User: The target is S-crystallin 3 from the tardigrade Hypsibius exemplaris, possibly one domain of it, and the binder is a nanobody.
Target sequence: MSRIVSSQGPKTAPKPNLVTAAPSFRLYYFNIKARGEVIRLIFHAVGAKFDDVRVEDSTGWAKLKTDMPLRTLPTLEFDGMQLGQTMSIARYLALEFGLRGQGVYEQALVDSAAETADDLLSDFLEVVFIDRNSKKAEAKRNFVEHILPQTLQQLDRYQKQHSSEYGYIVGNGLTFADLAVYNVLDQILTSGMIELGYYQRFRYPTELRKRIMTHGGLMRYLNNRPRTKI
Starting nanobody sequence: QVQLQESGGGLVQAGGSLRLSCAASGSSISGYIMDWDRQAPGKQRELVATITTFGATNYADSVKGRFTISRDNAKNTVYLQMNSLKPEDTAVYYCNALKRGGRDDFDLYWGQGTQVTVSS

A model of the two together, with the target as the first chain:
Amino acid sequence: MSRIVSSQGPKTAPKPNLVTAAPSFRLYYFNIKARGEVIRLIFHAVGAKFDDVRVEDSTGWAKLKTDMPLRTLPTLEFDGMQLGQTMSIARYLALEFGLRGQGVYEQALVDSAAETADDLLSDFLEVVFIDRNSKKAEAKRNFVEHILPQTLQQLDRYQKQHSSEYGYIVGNGLTFADLAVYNVLDQILTSGMIELGYYQRFRYPTELRKRIMTHGGLMRYLNNRPRTKI
Amino acid sequence: QVQLQESGGGLVQAGGSLRLSCAASGSSISGYIMDWDRQAPGKQRELVATITTFGATNYADSVKGRFTISRDNAKNTVYLQMNSLKPEDTAVYYCNALKRGGRDDFDLYWGQGTQVTVSS
Repeated sequence: MSRIVSSQGPKTAPKPNLVTAAPSFRLYYFNIKARGEVIRLIFHAVGAKFDDVRVEDSTGWAKLKTDMPLRTLPTLEFDGMQLGQTMSIARYLALEFGLRGQGVYEQALVDSAAETADDLLSDFLEVVFIDRNSKKAEAKRNFVEHILPQTLQQLDRYQKQHSSEYGYIVGNGLTFADLAVYNVLDQILTSGMIELGYYQRFRYPTELRKRIMTHGGLMRYLNNRPRTKI
Repeated sequence: QVQLQESGGGLVQAGGSLRLSCAASGSSISGYIMDWDRQAPGKQRELVATITTFGATNYADSVKGRFTISRDNAKNTVYLQMNSLKPEDTAVYYCNALKRGGRDDFDLYWGQGTQVTVSS
């Protein structure tokens, strides 16, 4: 059933019935993957239309910054509203698009996995942008030899406990947690930090990557997206 | 804030070589991931080569084995050595610098570009 939007109410009436139209979505983010890419993956996983606004440089960002609700990117615009913070945007869209999990318990498990992926992305970005030469090699070694494999082993155990199908972290279908994990695995691999075959040591990472890269809508996006360093 | 200036472009015959330079000023590049991108007429800009703050490199499939990115942080400069050049390498080549500005923020800068033309 379509959502009914009253034309009357406060001074600015809600939009009319949207049976024939979805909300118009516009995503603002830098022209990089980083934290914003999971949101793009969500849109493409379900074939939803959106305006993918890629801020090309810091001059362009400076002009937009004060217009954003938290003065940060990513920011999603829809129905006259603005929503900031990557995970808040991802959860909102995942609920709307059926990528959030079934019921509150499964949704909590999905959230926990997505936050684990976001923590790993934060660890990765911290290493990638280390400015001190004396710390770079040690930080990279610690990430590759300890943080990354420990996290991937944890995700393997988590998947085994909460899903019967390889390639899904929770339940029997794709969720935004799978997309969040794919996103960080992809960025780590393309950074050159690990060898090409690294993920083959881990069942869920391997099966997830296979599933995502053979998904029709995601595959089209992944093959045609701007190629960026992170 | 960093300013980037590319140089070393020009006209070269197929099979030849060029070395591009990207000189940075205003800030050290040691904390920046550095790219070379290129844009041919009527085409979208594409990433050619990346070098991280720790020296790891990545290349577009079309240039692997022919192009080498390097950085010299002491000279605040990034290079692209282009060997075995082909007519399809003809493009404007841009240097790009990316640094983390905060938890959810990035500093992202582009150079003006340098033309590379490869004749057959």
Where does the nanobody sit?

Expert: Numbering runs sequentially along each chain. The modelled site combines a target helix (L125 to F129, then K136 and K140 further on), a greasy patch around F30, I32 and A34, the edge near E56 to S58, and the tail from R227 to I230. In the nanobody, CDR1 places D35 against target K229 as a salt bridge, and I33 against V128 and F129. CDR2 lays F54 over V128, K136, K140 and M193. CDR3 puts F106 into the greasy patch and runs L108 along the edge. Structures and outcomes here are both computed, from predicted complexes judged at their interface; nothing is measured, and real binding is unknown.

User: Take that design as the template. What does the mutant with S30G, D35Q, D105G and D107P do?

Expert: It is predicted to be very harmful, so the template stays. In CDR1, S30 hydrogen-bonds target D131 and D35 pairs with K229; in CDR3, D105 pairs with target K65 and hydrogen-bonds W61, while D107 only grazes S58. The mutant yields no dependable docked structure, so no new contacts can be read. One likely reason is that two acids facing target lysines lose their charge, though the four swaps can't be separated.

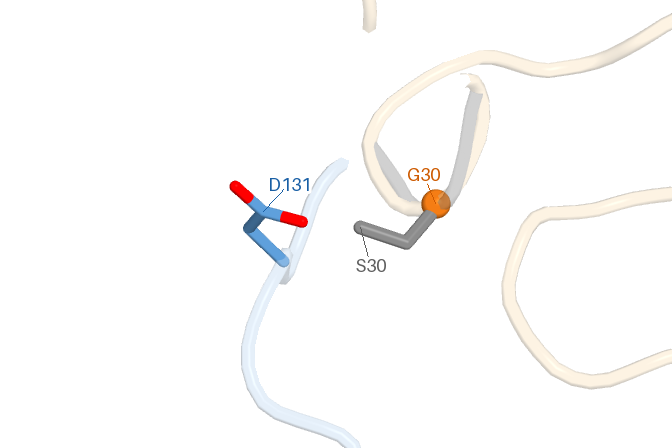
S30G beside target D131, laid onto the earlier pose, with the old side chain gray, the new residue orange and the target blue. Throughout, dashed lines are the polar contacts of just the one model drawn; the description keeps to bonds found in a majority of the models.

User: Next, T52S in CDR2 with L108G in CDR3?

Expert: This pair is predicted to be very harmful, and the template is kept. T52 makes only slight contact with target S191. L108 does more: its side chain rests on E56 and D57, and its backbone hydrogen-bonds S58. No trustworthy pose emerges for the mutant. Glycine has no side chain to cover that edge, which may be the larger loss, but T52S isn't tested alone.

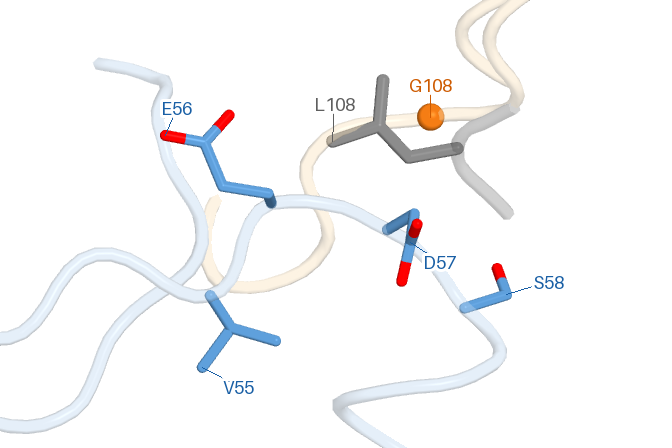
L108G laid onto the earlier pose, near target V55, E56, D57 and S58.

User: And D105M with F106Q, neighbours in CDR3?

Expert: Again the prediction is very harmful, with no change of template. D105 holds target K65 and W61 through polar contacts, and F106 sits among F30, I32, A34 and F129. The model can't place the mutant reliably. A plausible reading is that polar glutamine suits a greasy pocket poorly while methionine gives up the charge facing K65; the two effects stay tangled.

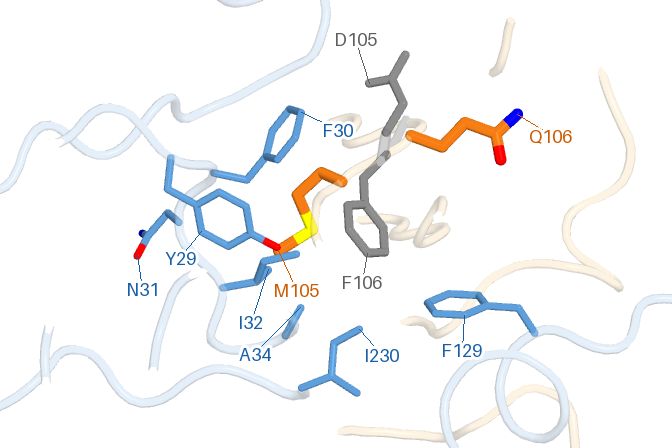
D105M and F106Q laid onto the earlier pose, with target F30, I32, A34 and F129 among the residues drawn.

User: What about T52N and T53S, side by side in CDR2?

Expert: Together they are predicted to be helpful, and this mutant becomes the template. Yet the contacts at both positions stay the same: N52 lies just at the edge of S191, and S53 still hydrogen-bonds the backbone of target V128 while its own backbone bonds K136. Elsewhere, S30 gains hydrogen bonds to N133 and K136, and framework R45 loses its salt bridge with E56. The contacts don't clearly explain the gain.

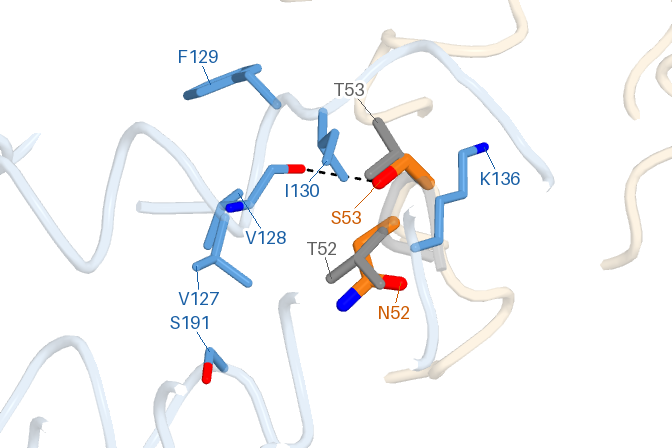
T52N and T53S, with target V128, K136 and S191 among the residues drawn.

User: On that template, F54Y in CDR2 and F106I in CDR3?

Expert: That mutant is predicted to be harmful, so the template holds. The nanobody shifts on the target. F54 had covered V127, K136, K140 and M193; Y54 instead meets D131 and R132. F106 had touched F30, I32, A34 and F129, but I106 reaches only the first two. Isoleucine is smaller and has no ring, which may leave the pocket underfilled, though the shift could equally stem from F54Y.

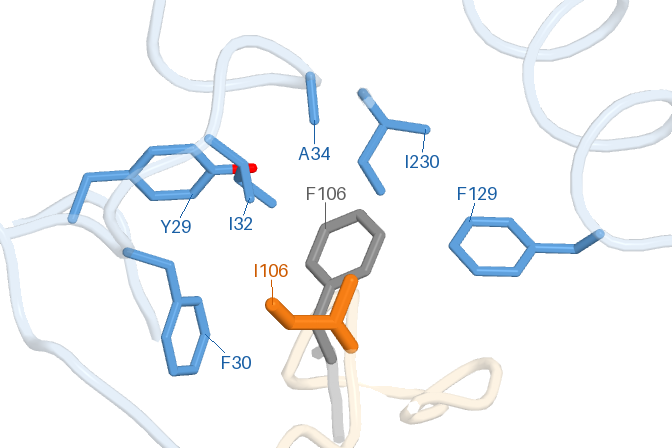
F106I, with target F30, I32, A34 and F129 among the residues drawn.

User: Now A56I in CDR2 and L108I in CDR3?

Expert: The prediction is helpful, and both swaps are carried forward. A56 only brushed target S191, whereas I56 rests against G192. At 108, isoleucine keeps the backbone hydrogen bonds with S58 and the contact with D57, trading E56 for F30. More greasy surface at 56 may contribute, but neither swap is isolated.

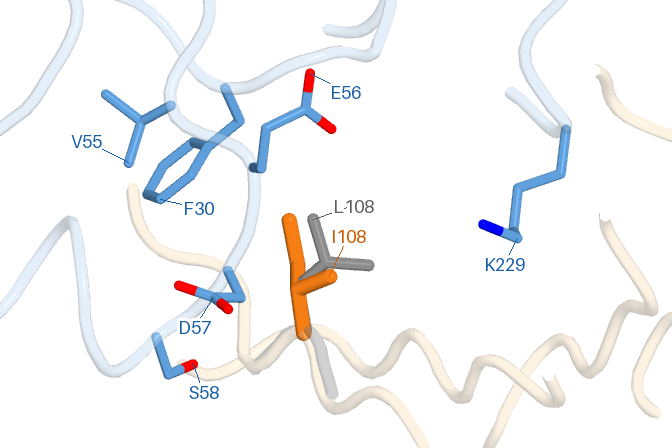
L108I, with target F30, E56, D57 and S58 among the residues drawn.

User: Both next swaps bring lysine into CDR3: R103K and F106K?

Expert: They are predicted to be very harmful, and the template is unchanged. R103 has no lasting target contact in this template, so its old contacts say little about the result. F106 fills the pocket formed by F30, I32, A34 and F129. The mutant gives no reliable pose; a charged lysine in greasy surroundings is a reasonable suspect, not a proven one.

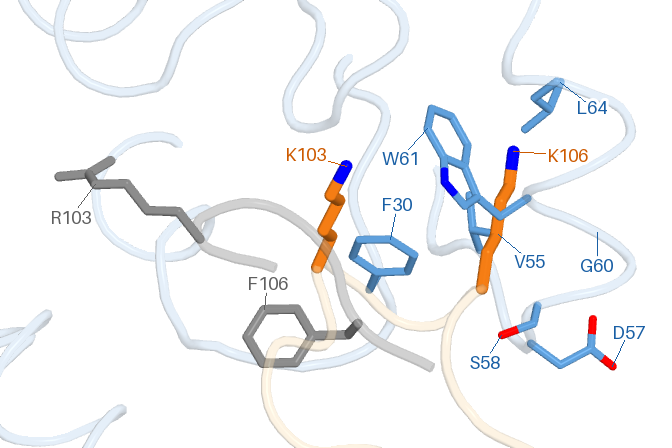
R103K and F106K laid onto the earlier pose, with target F30, D57, S58 and W61 among the residues drawn.

User: In CDR1, S30E with I33L?

Expert: This mutant is predicted to be harmless, neither gaining nor losing appreciably, so the template stays. S30 had hydrogen bonds to D131, N133 and K136; E30 keeps only N133. L33 still covers V128, F129 and K229 but leaves I230, and G31 loses its backbone hydrogen bond to D131. Leucine is about as greasy as isoleucine, which may be why the exchange at 33 is tolerated.

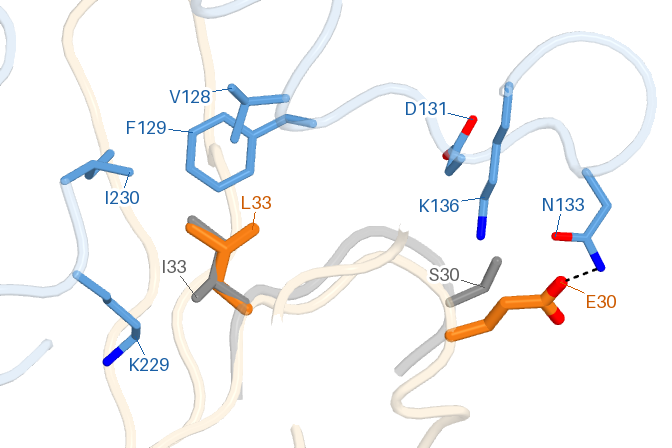
S30E and I33L, with target V128, F129, N133 and K136 among the residues drawn.

User: Then S30D, F54H, R100Y and D107G together?

Expert: The foursome is predicted to be helpful and becomes the template. D30 swaps the serine's hydrogen bonds for a salt bridge with target K136. H54 gives up V128, I130 and M193 but hydrogen-bonds the backbone of V127 and still covers K136 and K140. Y100 keeps the arginine's contacts with L125 and F129, while G107 stays at the margin near S58. Removing the arginine's positive charge from beside target R35 may ease repulsion, but no single swap can claim the gain.

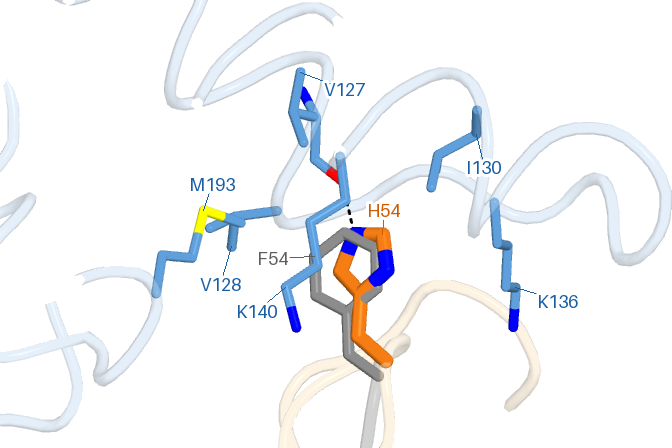
F54H, with target V127, V128, K136, K140 and M193 among the residues drawn.

User: Four in CDR3: L98G, D104S, F106L and I108L?

Expert: Predicted to be very harmful; the template remains. L98 leans on F129, K229 and I230, D104 on L73, F106 on the greasy patch, and I108 on F30 and D57. The mutant has no dependable pose. Glycine at 98 removes a whole greasy side chain, a likely contributor, whereas leucine at 108 already served in the starting design. The rest can't be disentangled.

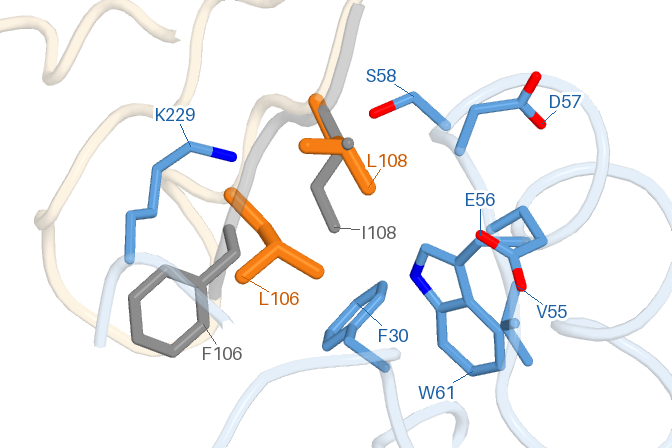
F106L and I108L laid onto the earlier pose, with target F30, D57, S58 and K229 among the residues drawn.

User: Y100L and R103W, also in CDR3?

Expert: This pair is predicted to be harmful, and the template is retained. L100 still touches target L125 and F129, as Y100 did. The visible change is at 103: arginine has a salt bridge with D118 and a backbone hydrogen bond to R35, and W103 holds neither. Tryptophan carries no charge to pair with D118, a probable part of the cost.

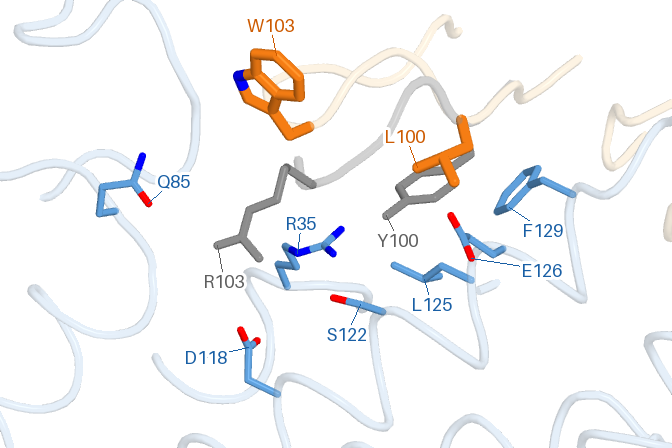
Y100L and R103W, with target R35, D118, L125 and F129 among the residues drawn.

User: G31A, N96H, Y100V and D104F?

Expert: Very harmful, by prediction, and the template doesn't move. The binding pose does: D30 loses D131 and its salt bridge with K136, and I33 loses V128. H96 no longer hydrogen-bonds K229, and V100 keeps F129 but not L125. F104 gains broad contact with R35, L125, E126 and F129, evidently without compensating. Valine's smaller size may explain the lost reach at 100, but the shift has no single identifiable cause.

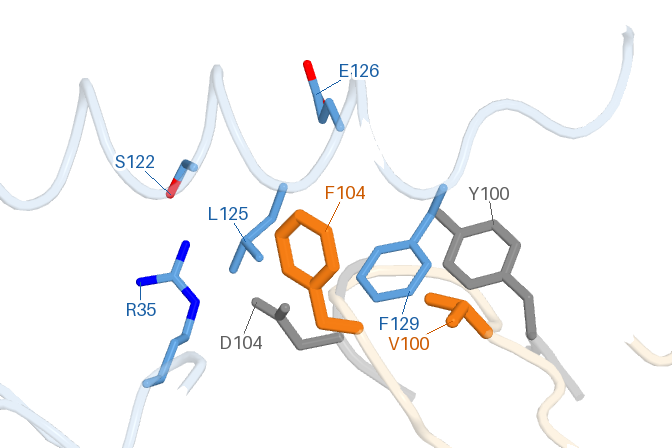
Y100V and D104F, the old nanobody laid onto the new pose, with target R35, L125, E126 and F129 among the residues drawn.

User: D35Y in CDR1 and H54Y in CDR2?

Expert: The mutant is predicted to be harmful, leaving the template in place. Y54 actually adds V128 and I130 to the contacts of H54, so local contact doesn't account for the loss. Y35 still touches and hydrogen-bonds K229, but the salt bridge is gone, as is N96's hydrogen bond to K229. Losing the negative charge beside that lysine is a plausible cause.

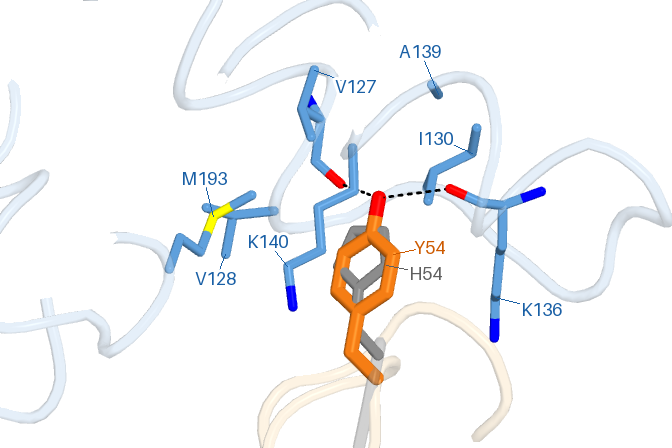
H54Y, with target V127, V128, I130, K136 and K140 among the residues drawn.

User: G31F in CDR1 with F106L in CDR3?

Expert: Predicted to be very harmful, so no swap is adopted. G31 lies close to F129, I130, D131 and K136 with only light contact, and F106 occupies the greasy patch. The model finds no reliable pose. Phenylalanine may be too bulky at 31, and leucine lacks the ring that F106 offers; either could matter.

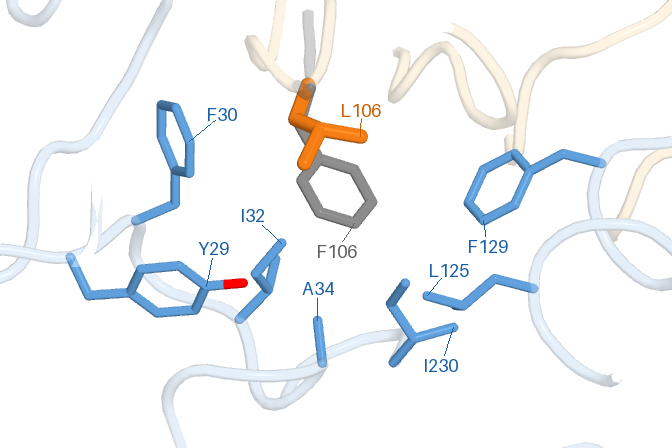
F106L laid onto the earlier pose, with target F30, I32, A34 and F129 among the residues drawn.

User: G31A, D35E, Y59F and Y109V?

Expert: This set is predicted to be very harmful, and the template stands. E35 makes no lasting contact with K229, so keeping the negative charge isn't enough; the longer side chain may fit less well. V109 loses S58, F59 loses a slight touch on R227, and D30 loses K136. A31 grazes only D131. The blame can't be divided among the four.

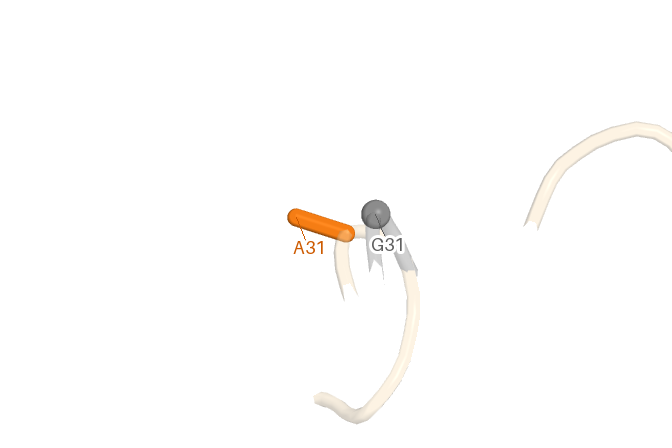
G31A, the old nanobody laid onto the new pose, with no target residue close enough to be drawn.

User: Finally, D30S, S53V, H54F and G55V?

Expert: Overall they are predicted to be harmless, with no real change, so the template is kept. S30 regains hydrogen bonds to D131, N133 and K136 in place of the salt bridge. V53 swaps hydrogen bonds for greasy contact with V128 and F129, F54 recovers I130 and M193, and V55, like G55, has no steady contact. Polar and greasy contacts seem able to stand in for one another here.

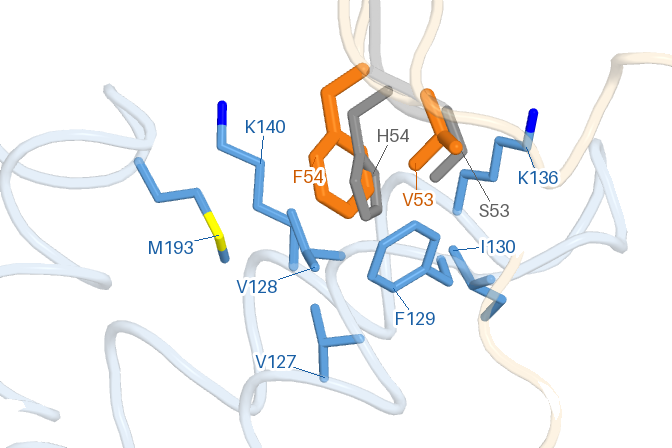
S53V and H54F, with target V127, V128, K136, K140 and M193 among the residues drawn.

User: Which design comes out best, and what does this target want from a binder?

Expert: The best is the template carrying S30D, T52N, T53S, F54H, A56I, R100Y, D107G and L108I, predicted to be far better than the start.
Final nanobody sequence: QVQLQESGGGLVQAGGSLRLSCAASGSSIDGYIMDWDRQAPGKQRELVATINSHGITNYADSVKGRFTISRDNAKNTVYLQMNSLKPEDTAVYYCNALKYGGRDDFGIYWGQGTQVTVSS

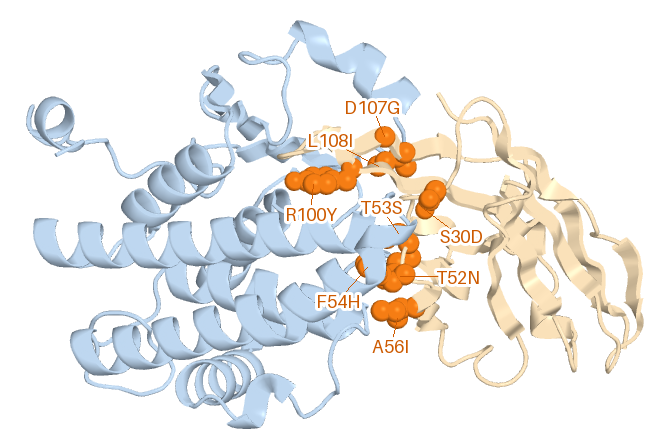
The whole final complex, target pale blue and nanobody pale orange, with the changed side chains as orange spheres.

The predictions favor an acid at 35 facing target K229, specifically aspartate: Q, Y and E all appear in losing mutants, though never alone. They favor phenylalanine at 106 for the patch of F30, I32, A34 and F129; I, Q, K and L all accompany losses, again with other swaps. Greasy side chains suit 98 and 108, where glycine coincides with failure, and both leucine and isoleucine work at 108. Tyrosine at 100 touches L125 and F129 without adding charge near target R35, and arginine at 103 can pair with D118.

CDR2 and the tip of CDR1 are more forgiving. Position 30 accepts S, D or E near K136; 53 accepts T, S or V; 54 accepts F or H, while tyrosine there appears only in losing mutants. Isoleucine at 56 comes with a gain shared with L108I. The things to avoid are polar or charged side chains in the greasy patch, loss of the acid at 35, and side chains added at G31, with the caution that most of these swaps were tested in company.